Antibody mutations at the surface of a Pseudomonas Cache domain

The antibody covers one face of a helix and a long neighbouring loop, rich in charged residues, on its target, a Cache domain-containing protein from Pseudomonas.

Target sequence: MQGDVQAAECFMFDTLQRDQRFELFYLVDRTGTQISENIGLEKDSASPNCKGRNWVQRPWFREVAEHLTSHITPAYRSSATDAFCITVSVPIFAANGQLHRVLAADVRLSALV

Starting antibody Fv: VH: QVQLQESGPGLVKPSETLSLTCTVSGFSIDKDDLHWVRQAPGKGLEWLGVIQPGGSAQYNTPFTSRLTISVDTSKNQFSLKLSSVTAADTAVYYCAREINHAFFHWGQGTLVTVSS VL: EIVLTQSPDFQSVTPKEKVTITCRASQSVFFYLHWYQQKPDQSPKLLIKHYKVLLEGIPSRFSGSGSGTDFTLTINSLEAEDAATYYCQQTSNDPLTFGQGTKLEIK

This is the structural model for those sequences.
Amino acid sequence: MQGDVQAAECFMFDTLQRDQRFELFYLVDRTGTQISENIGLEKDSASPNCKGRNWVQRPWFREVAEHLTSHITPAYRSSATDAFCITVSVPIFAANGQLHRVLAADVRLSALV
Amino acid sequence: QVQLQESGPGLVKPSETLSLTCTVSGFSIDKDDLHWVRQAPGKGLEWLGVIQPGGSAQYNTPFTSRLTISVDTSKNQFSLKLSSVTAADTAVYYCAREINHAFFHWGQGTLVTVSS
Amino acid sequence: EIVLTQSPDFQSVTPKEKVTITCRASQSVFFYLHWYQQKPDQSPKLLIKHYKVLLEGIPSRFSGSGSGTDFTLTINSLEAEDAATYYCQQTSNDPLTFGQGTKLEIK
Repeated sequence: MQGDVQAAECFMFDTLQRDQRFELFYLVDRTGTQISENIGLEKDSASPNCKGRNWVQRPWFREVAEHLTSHITPAYRSSATDAFCITVSVPIFAANGQLHRVLAADVRLSALV
Repeated sequence: QVQLQESGPGLVKPSETLSLTCTVSGFSIDKDDLHWVRQAPGKGLEWLGVIQPGGSAQYNTPFTSRLTISVDTSKNQFSLKLSSVTAADTAVYYCAREINHAFFHWGQGTLVTVSS
Repeated sequence: EIVLTQSPDFQSVTPKEKVTITCRASQSVFFYLHWYQQKPDQSPKLLIKHYKVLLEGIPSRFSGSGSGTDFTLTINSLEAEDAATYYCQQTSNDPLTFGQGTKLEIK
């Protein structure tokens, strides 16, 4: 396990405890490859492993990588939970100001209403 | 349904190699971390090692010189070989599937006895 | 390597009593602590992941709590089918390690 990825997963887990609107967190590198596990409060064993998948084509990654600012998707049906959700994403910059990583989170629509 | 099932000889002679196979179904073997765990009779659980997607393996320190874990994706199988066994290697051997750091799915376990 | 020390090793309990099992790690394992139940002649079964997240299908009488190095599994009203051995596991650092186990028996 990598120490900086473990620190990010701890932040994700802590954030899930503080804010019940979030369902799932995941971290990708600047190429869109997922480097963390999916971190969520899901209780079932059907949760997919996504570490190592590439997400470069997804709006939540592409919009952040192109514009270097946060993004919020329109509502869509999650392939992970089969529920309608939005994905919010933020850039994480290296010390030199270049895009280092993208942190993404899924919010179930029922949690917003 | 996800299933894992261990198979192999139940009796192995001292100094020989213990060889087990875990056959999986209900998930893609090349996407998950896959583990071997053992339990000596009346004792606790001992982690042996893991094989990761792509074929990289890591082993518990006492076993680094004797243990090999490998995967055959075409057969949906991953395997354990433990060389130079002694009576101390007598145990129930489990294979297990990791999802998000936790072992959600376990095989039924297979007893291997090391005896002359 | 991270040593997990469970307490007690063994406990004889009466149904409907509250049971508390502790797991102490030799260094912080953050949230990477999991609890398993093992009944005689069966494989371990995951009860709780990440010290507090109760798995689907696990009775609500089971709960987990803790922080960093000190974790607790609680059974609020013991049922006869809860007689088993319970193990904690850390997945923060290699090698992955289990506690020595806590055996619960019915009086």

All structures and binding outcomes here are computer predictions, not measurements. Numbering runs sequentially along each chain rather than by an antibody scheme. Antibody residues are marked heavy or light, and all other numbered residues belong to the target.

1. Q: Light Phe30, in CDR-L1, rests against target Cys10. Does the F30W variant retain less affinity than the starting design? A: Yes, it is predicted to retain less, and is set aside. Tryptophan reaches Gln6 and Ala7 as well as Cys10, but CDR-H3 loses hydrogen bonds to Glu9 and Asn38. The larger ring may nudge the antibody out of position.

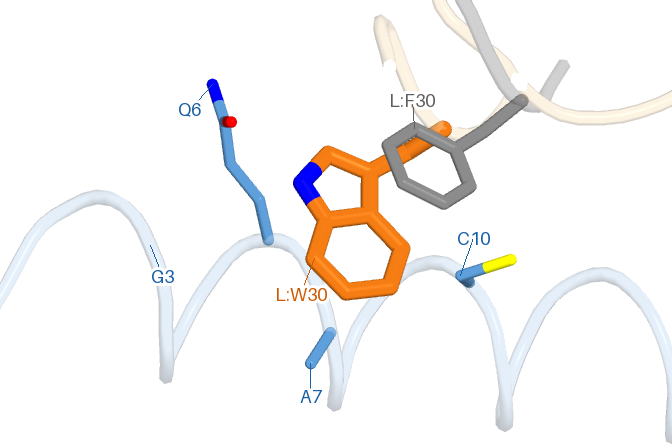
Light F30W beside Gln6, Ala7 and Cys10, with the old side chain gray, the new one orange and target residues blue. Here and below, any dashes link polar atoms that lie close in one sampled model; the discussion ignores those that don't recur across predictions.

2. Q: Heavy Asn100, in CDR-H3, hydrogen-bonds to the backbone of target Asn38. Does N100K give better affinity than the starting design has? A: No, predicted affinity is about equal, so asparagine stays. Lysine lies against Glu42, the antibody shifts, and hydrogen bonds to Glu9 and Gln17 disappear. Attraction to the acidic loop may offset those losses.

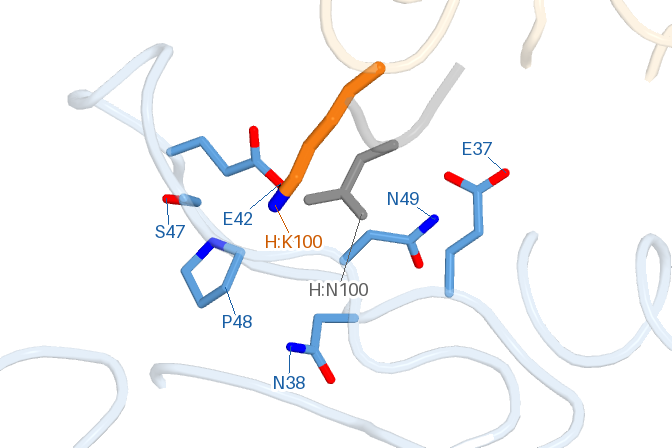
Heavy N100K with target Glu37, Asn38, Glu42 and Asn49.

3. Q: Light Thr91, in CDR-L3, has no steady contact with the target. Can T91W be regarded as beneficial for binding? A: No, it is predicted to be detrimental and is dropped. Tryptophan only grazes Met1, while heavy His101 loses its hydrogen bond to Glu9. The added bulk probably disturbs its neighbours for little return.

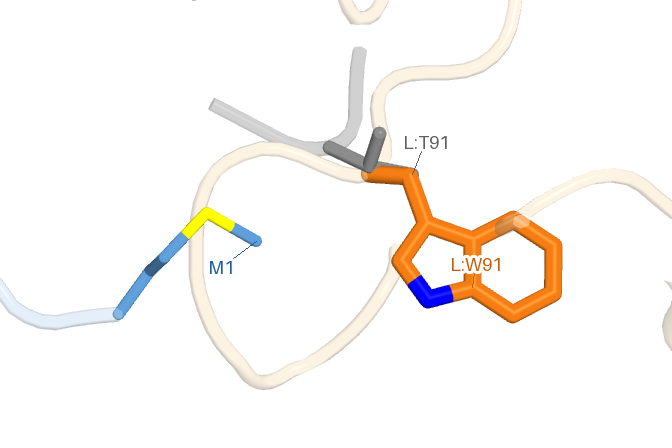
Light T91W with target Met1.

4. Q: Heavy His101, in CDR-H3, hydrogen-bonds to target Glu9 and leans on Glu37. Is H101T a gain-of-affinity mutation? A: Yes, predicted affinity improves, making this the best design so far. Threonine keeps the Glu37 contact without the Glu9 bond. The backbone of heavy Asn100 now bonds to Glu37, and light Phe31 reaches Ile39, suggesting that a smaller side chain lets the target loop settle closer.

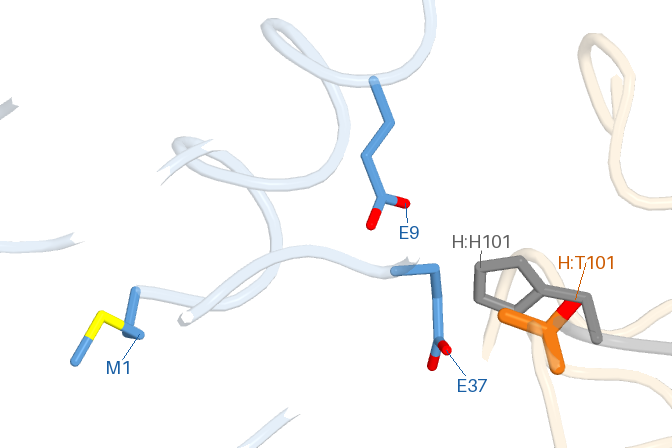
Heavy H101T with target Met1, Glu9 and Glu37.

5. Q: Heavy Asn100 now touches target Glu37 and hydrogen-bonds to both it and Asn38. Does the N100D variant retain less affinity than the best design so far? A: Yes, it is predicted to retain far less, and is rejected. No reliable bound arrangement emerges, so its contacts are unknown. Since lysine is tolerated here in the starting design, repulsion between aspartate and the acidic loop is a plausible cause.

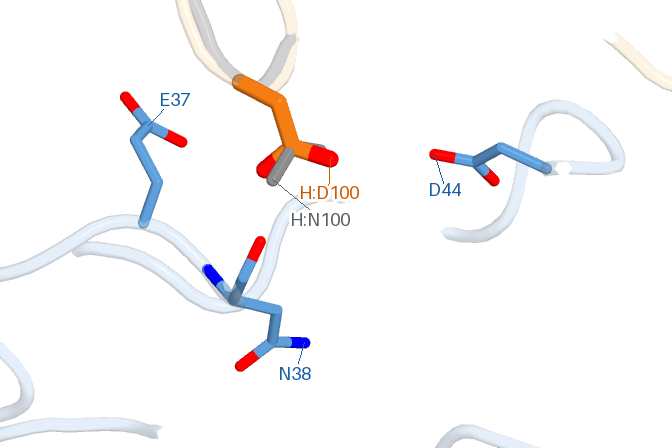
Heavy N100D, overlaid on the earlier design's pose, with target Glu37, Asn38 and Asp44.

6. Q: Light Glu56, in CDR-L2, shares a backbone hydrogen bond with target Asp44 and touches Ser45. Does E56S give better affinity than the best design so far? A: No, computed affinity is poorer, so glutamate remains. Serine sits against Lys43, pairs with its backbone and hydrogen-bonds to Asp44, but bonds to Glu37 and Gln17 are lost elsewhere. The short side chain may seat the loop differently, at a cost to the wider interface.

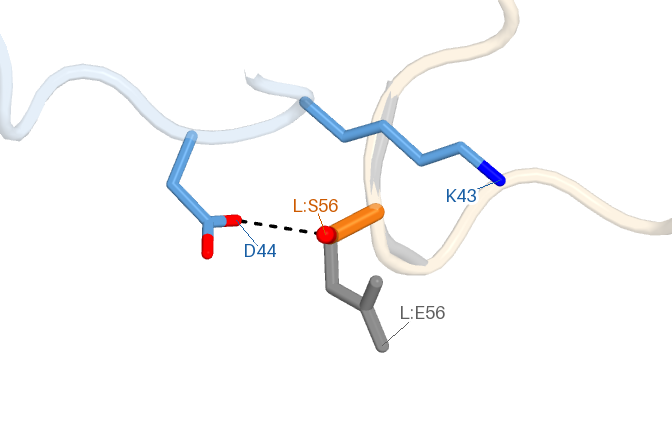
Light E56S with target Lys43 and Asp44, the old antibody overlaid on the new pose.

7. Q: Heavy Asp32, in CDR-H1, hydrogen-bonds to target Asn49. Can D32I be considered beneficial for engaging the target? A: No, it is modelled as detrimental and is not kept. Isoleucine finds no lasting partner. Heavy Asp33 and heavy Glu98 take over bonding to Asn49, while bonds to Glu37 and Gln17 disappear. Removing the polar anchor seems to force a less favorable arrangement.

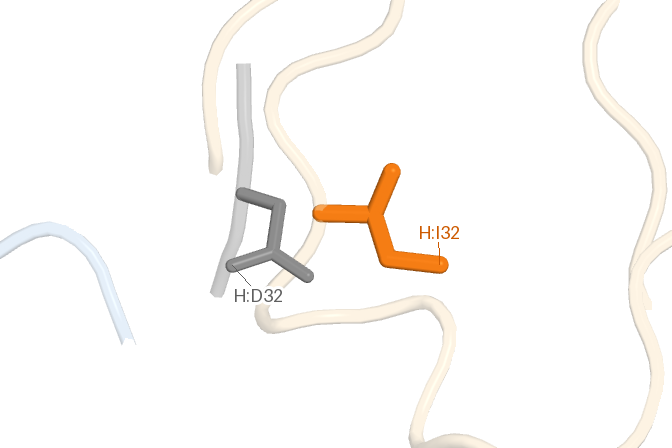
Heavy D32I, the old antibody overlaid on the new pose, with no target residue near enough to draw.

8. Q: Light Leu55, in CDR-L2, only brushes target Lys43 and Asp44. Is L55I a gain-of-affinity mutation? A: Yes, predicted affinity improves, and it joins heavy H101T in the best design so far. Isoleucine merely skims Asp44, so the contacts do not explain the gain. Branching closer to the backbone might help steady CDR-L2.

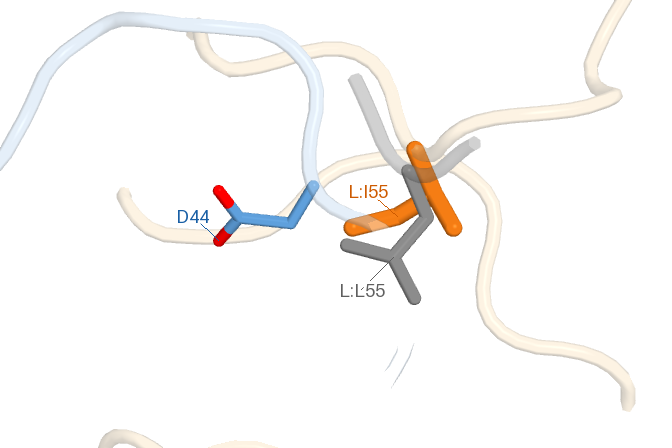
Light L55I with target Asp44.

9. Q: Heavy Ile99, in CDR-H3, sits against target Ala46. Does the I99W variant retain less affinity than the best design so far? A: Yes, it is expected to retain less, so isoleucine stays. Tryptophan covers Asp44 and Ser45 and hydrogen-bonds to the Ser47 backbone, but light Lys49 loses its salt bridge to Asp44. The big ring probably displaces the loop it touches.

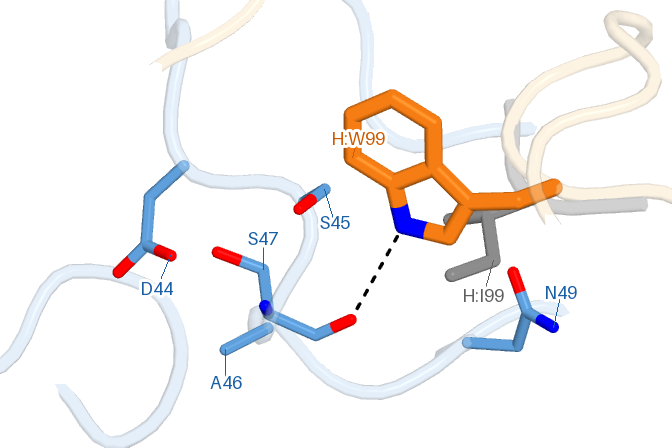
Heavy I99W with target Asp44, Ser45, Ala46 and Ser47.

10. Q: Light Lys49, a framework residue, forms a salt bridge with target Asp44. Does K49I give better affinity than the best design so far? A: No, modelled affinity is about equal, and lysine is retained. Isoleucine scarcely reaches Ala46, while CDR-H3 gains contacts with Asn49 and the Ala46 backbone. These may compensate for the missing salt bridge.

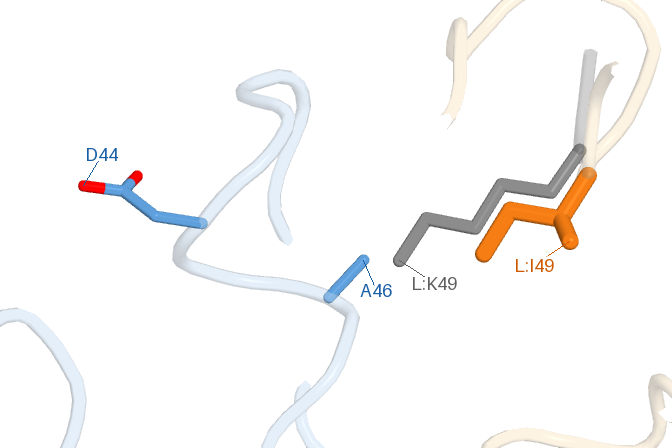
Light K49I with target Asp44 and Ala46.

11. Q: Heavy Thr101 rests on target Glu37. Can T101F be regarded as beneficial for binding? A: No, it is predicted to be severely detrimental and is discarded. Phenylalanine touches Glu9, Glu37 and Ile39, but light Phe31 loses Ile39, and light chain contacts with Asp44 break. Threonine outperforms both histidine and phenylalanine, suggesting that there is too little room for a ring.

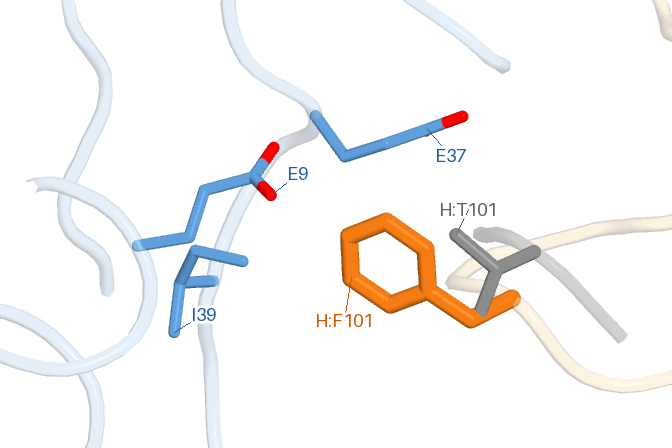
Heavy T101F with target Glu9, Glu37 and Ile39.

12. Q: Light Ser92, in CDR-L3, hydrogen-bonds through its backbone to target Gln6. Is S92D a gain-of-affinity mutation? A: No, it sharply reduces predicted affinity, so serine stays. The same bond persists, leaving the drop unexplained by contacts. One possibility is that a negative charge is unwelcome near the helix bearing Glu9.

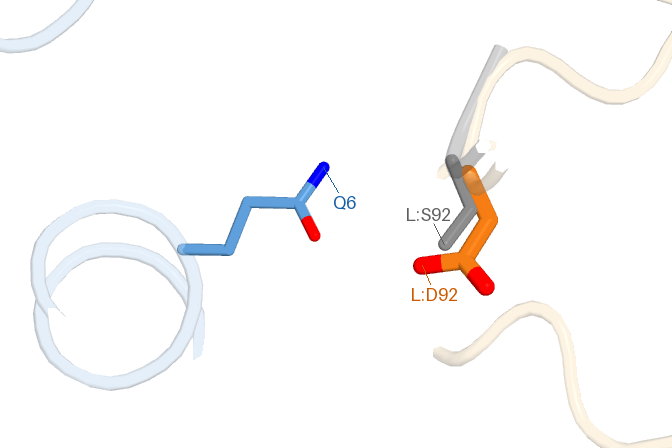
Light S92D with target Gln6.

13. Q: Light Glu56 still pairs with the backbone of target Asp44 and touches Ser45. Does the E56L variant retain less affinity than the best design so far? A: No, it is predicted to retain about the same, and glutamate is kept. Leucine lies along Lys43, while several Asp44 contacts disappear, including the salt bridge. Its nonpolar surface may repay those losses, and serine's poorer showing suggests that size matters more than charge here.

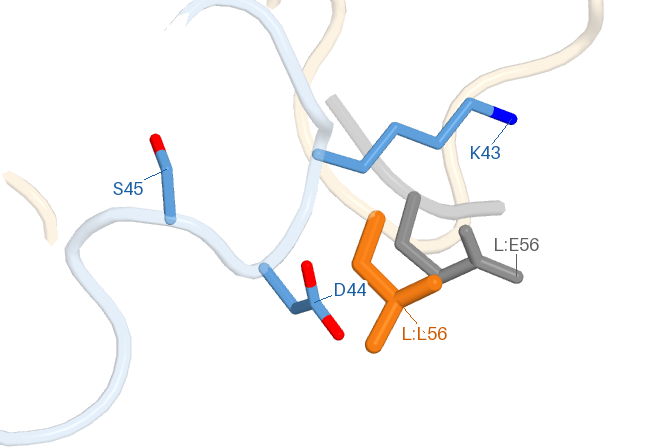
Light E56L with target Lys43, Asp44 and Ser45.

14. Q: Light Val53, in CDR-L2, nestles against target Leu41. Does V53K give better affinity than the best design so far? A: No, computed affinity is far poorer, so valine remains. Lysine makes only glancing contact with Leu41, Glu42 and Asp44, and its neighbours lose contacts with Phe13, Gln17 and Lys43. A long, charged side chain probably spoils a hydrophobic fit that positions CDR-L2.

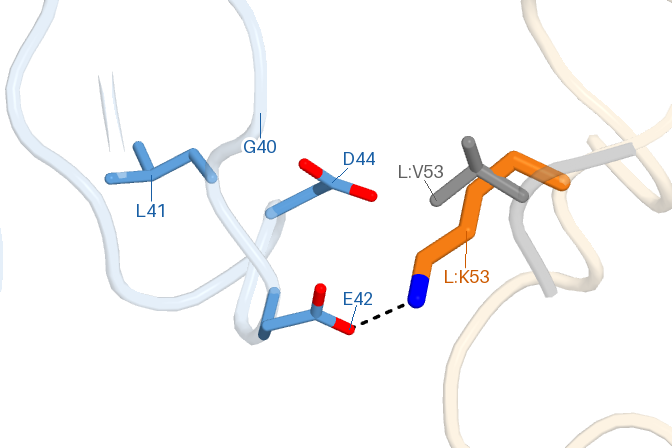
Light V53K with target Gly40, Leu41, Glu42 and Asp44.

15. Q: Light Leu54, in CDR-L2, lies against target Lys43. Can L54D be considered beneficial for engaging the target? A: Yes, it is predicted to be beneficial and is carried forward. Aspartate keeps the Lys43 contact and adds a backbone-to-backbone hydrogen bond with Asp44, while the CDR-H3 backbone gains bonds to Asn49. Its charge may suit the nearby lysine, although no salt bridge appears.

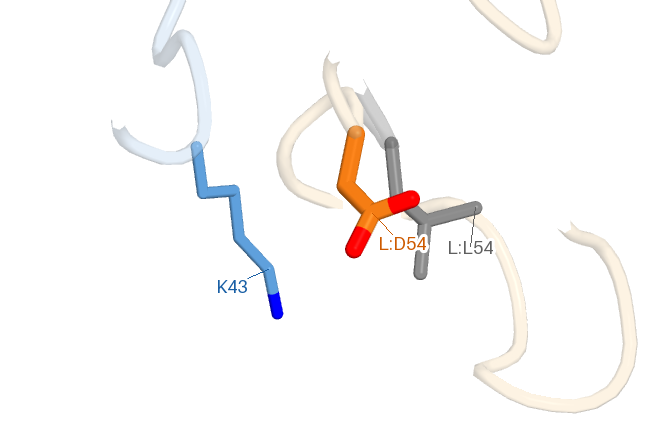
Light L54D with target Lys43.

The best design overall combines heavy H101T, light L55I and light L54D, and is predicted to bind far better than the starting antibody, with a confidently modelled interface.

Final sequence: VH: QVQLQESGPGLVKPSETLSLTCTVSGFSIDKDDLHWVRQAPGKGLEWLGVIQPGGSAQYNTPFTSRLTISVDTSKNQFSLKLSSVTAADTAVYYCAREINTAFFHWGQGTLVTVSS VL: EIVLTQSPDFQSVTPKEKVTITCRASQSVFFYLHWYQQKPDQSPKLLIKHYKVDIEGIPSRFSGSGSGTDFTLTINSLEAEDAATYYCQQTSNDPLTFGQGTKLEIK

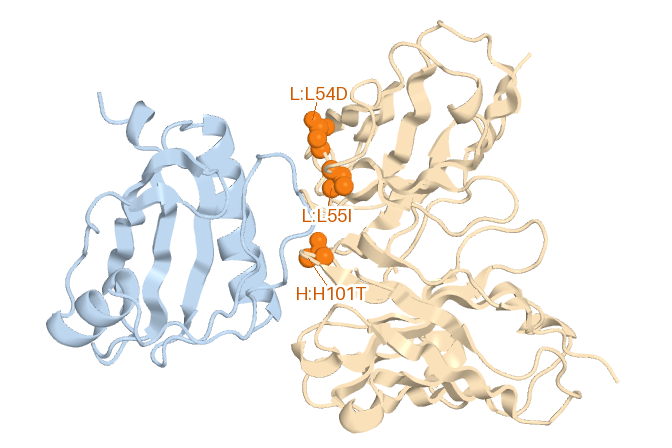
The whole final complex, with the target pale blue, the antibody pale orange and side chains that differ from the start as orange spheres.

On the target helix, the predictions favor an aromatic cover, with light Phe30, light Phe31 and light Tyr32 spanning Gln6, Glu9, Cys10 and Phe13, and light positions 50 to 52 meeting Phe13 and Gln17. Of these, only light position 30 is tested, and it prefers phenylalanine to tryptophan.

Along the target loop, they favor a small threonine at heavy 101 against Glu37, a moderately sized hydrophobic residue at heavy 99 against Ala46, and a hydrogen-bonding partner for Asn49 at heavy 32. CDR-L2 does best with a compact nonpolar side chain at light 53 against Leu41, aspartate at light 54 beside Lys43, isoleucine at light 55, and glutamate or leucine rather than serine at light 56. The salt bridge from light Lys49 appears replaceable.

The predictions argue most strongly against aspartate at heavy 100 or light 92, lysine at light 53 and phenylalanine at heavy 101. They also disfavor tryptophan at light 30, light 91 and heavy 99, where the large ring reaches more of the target but costs contacts elsewhere.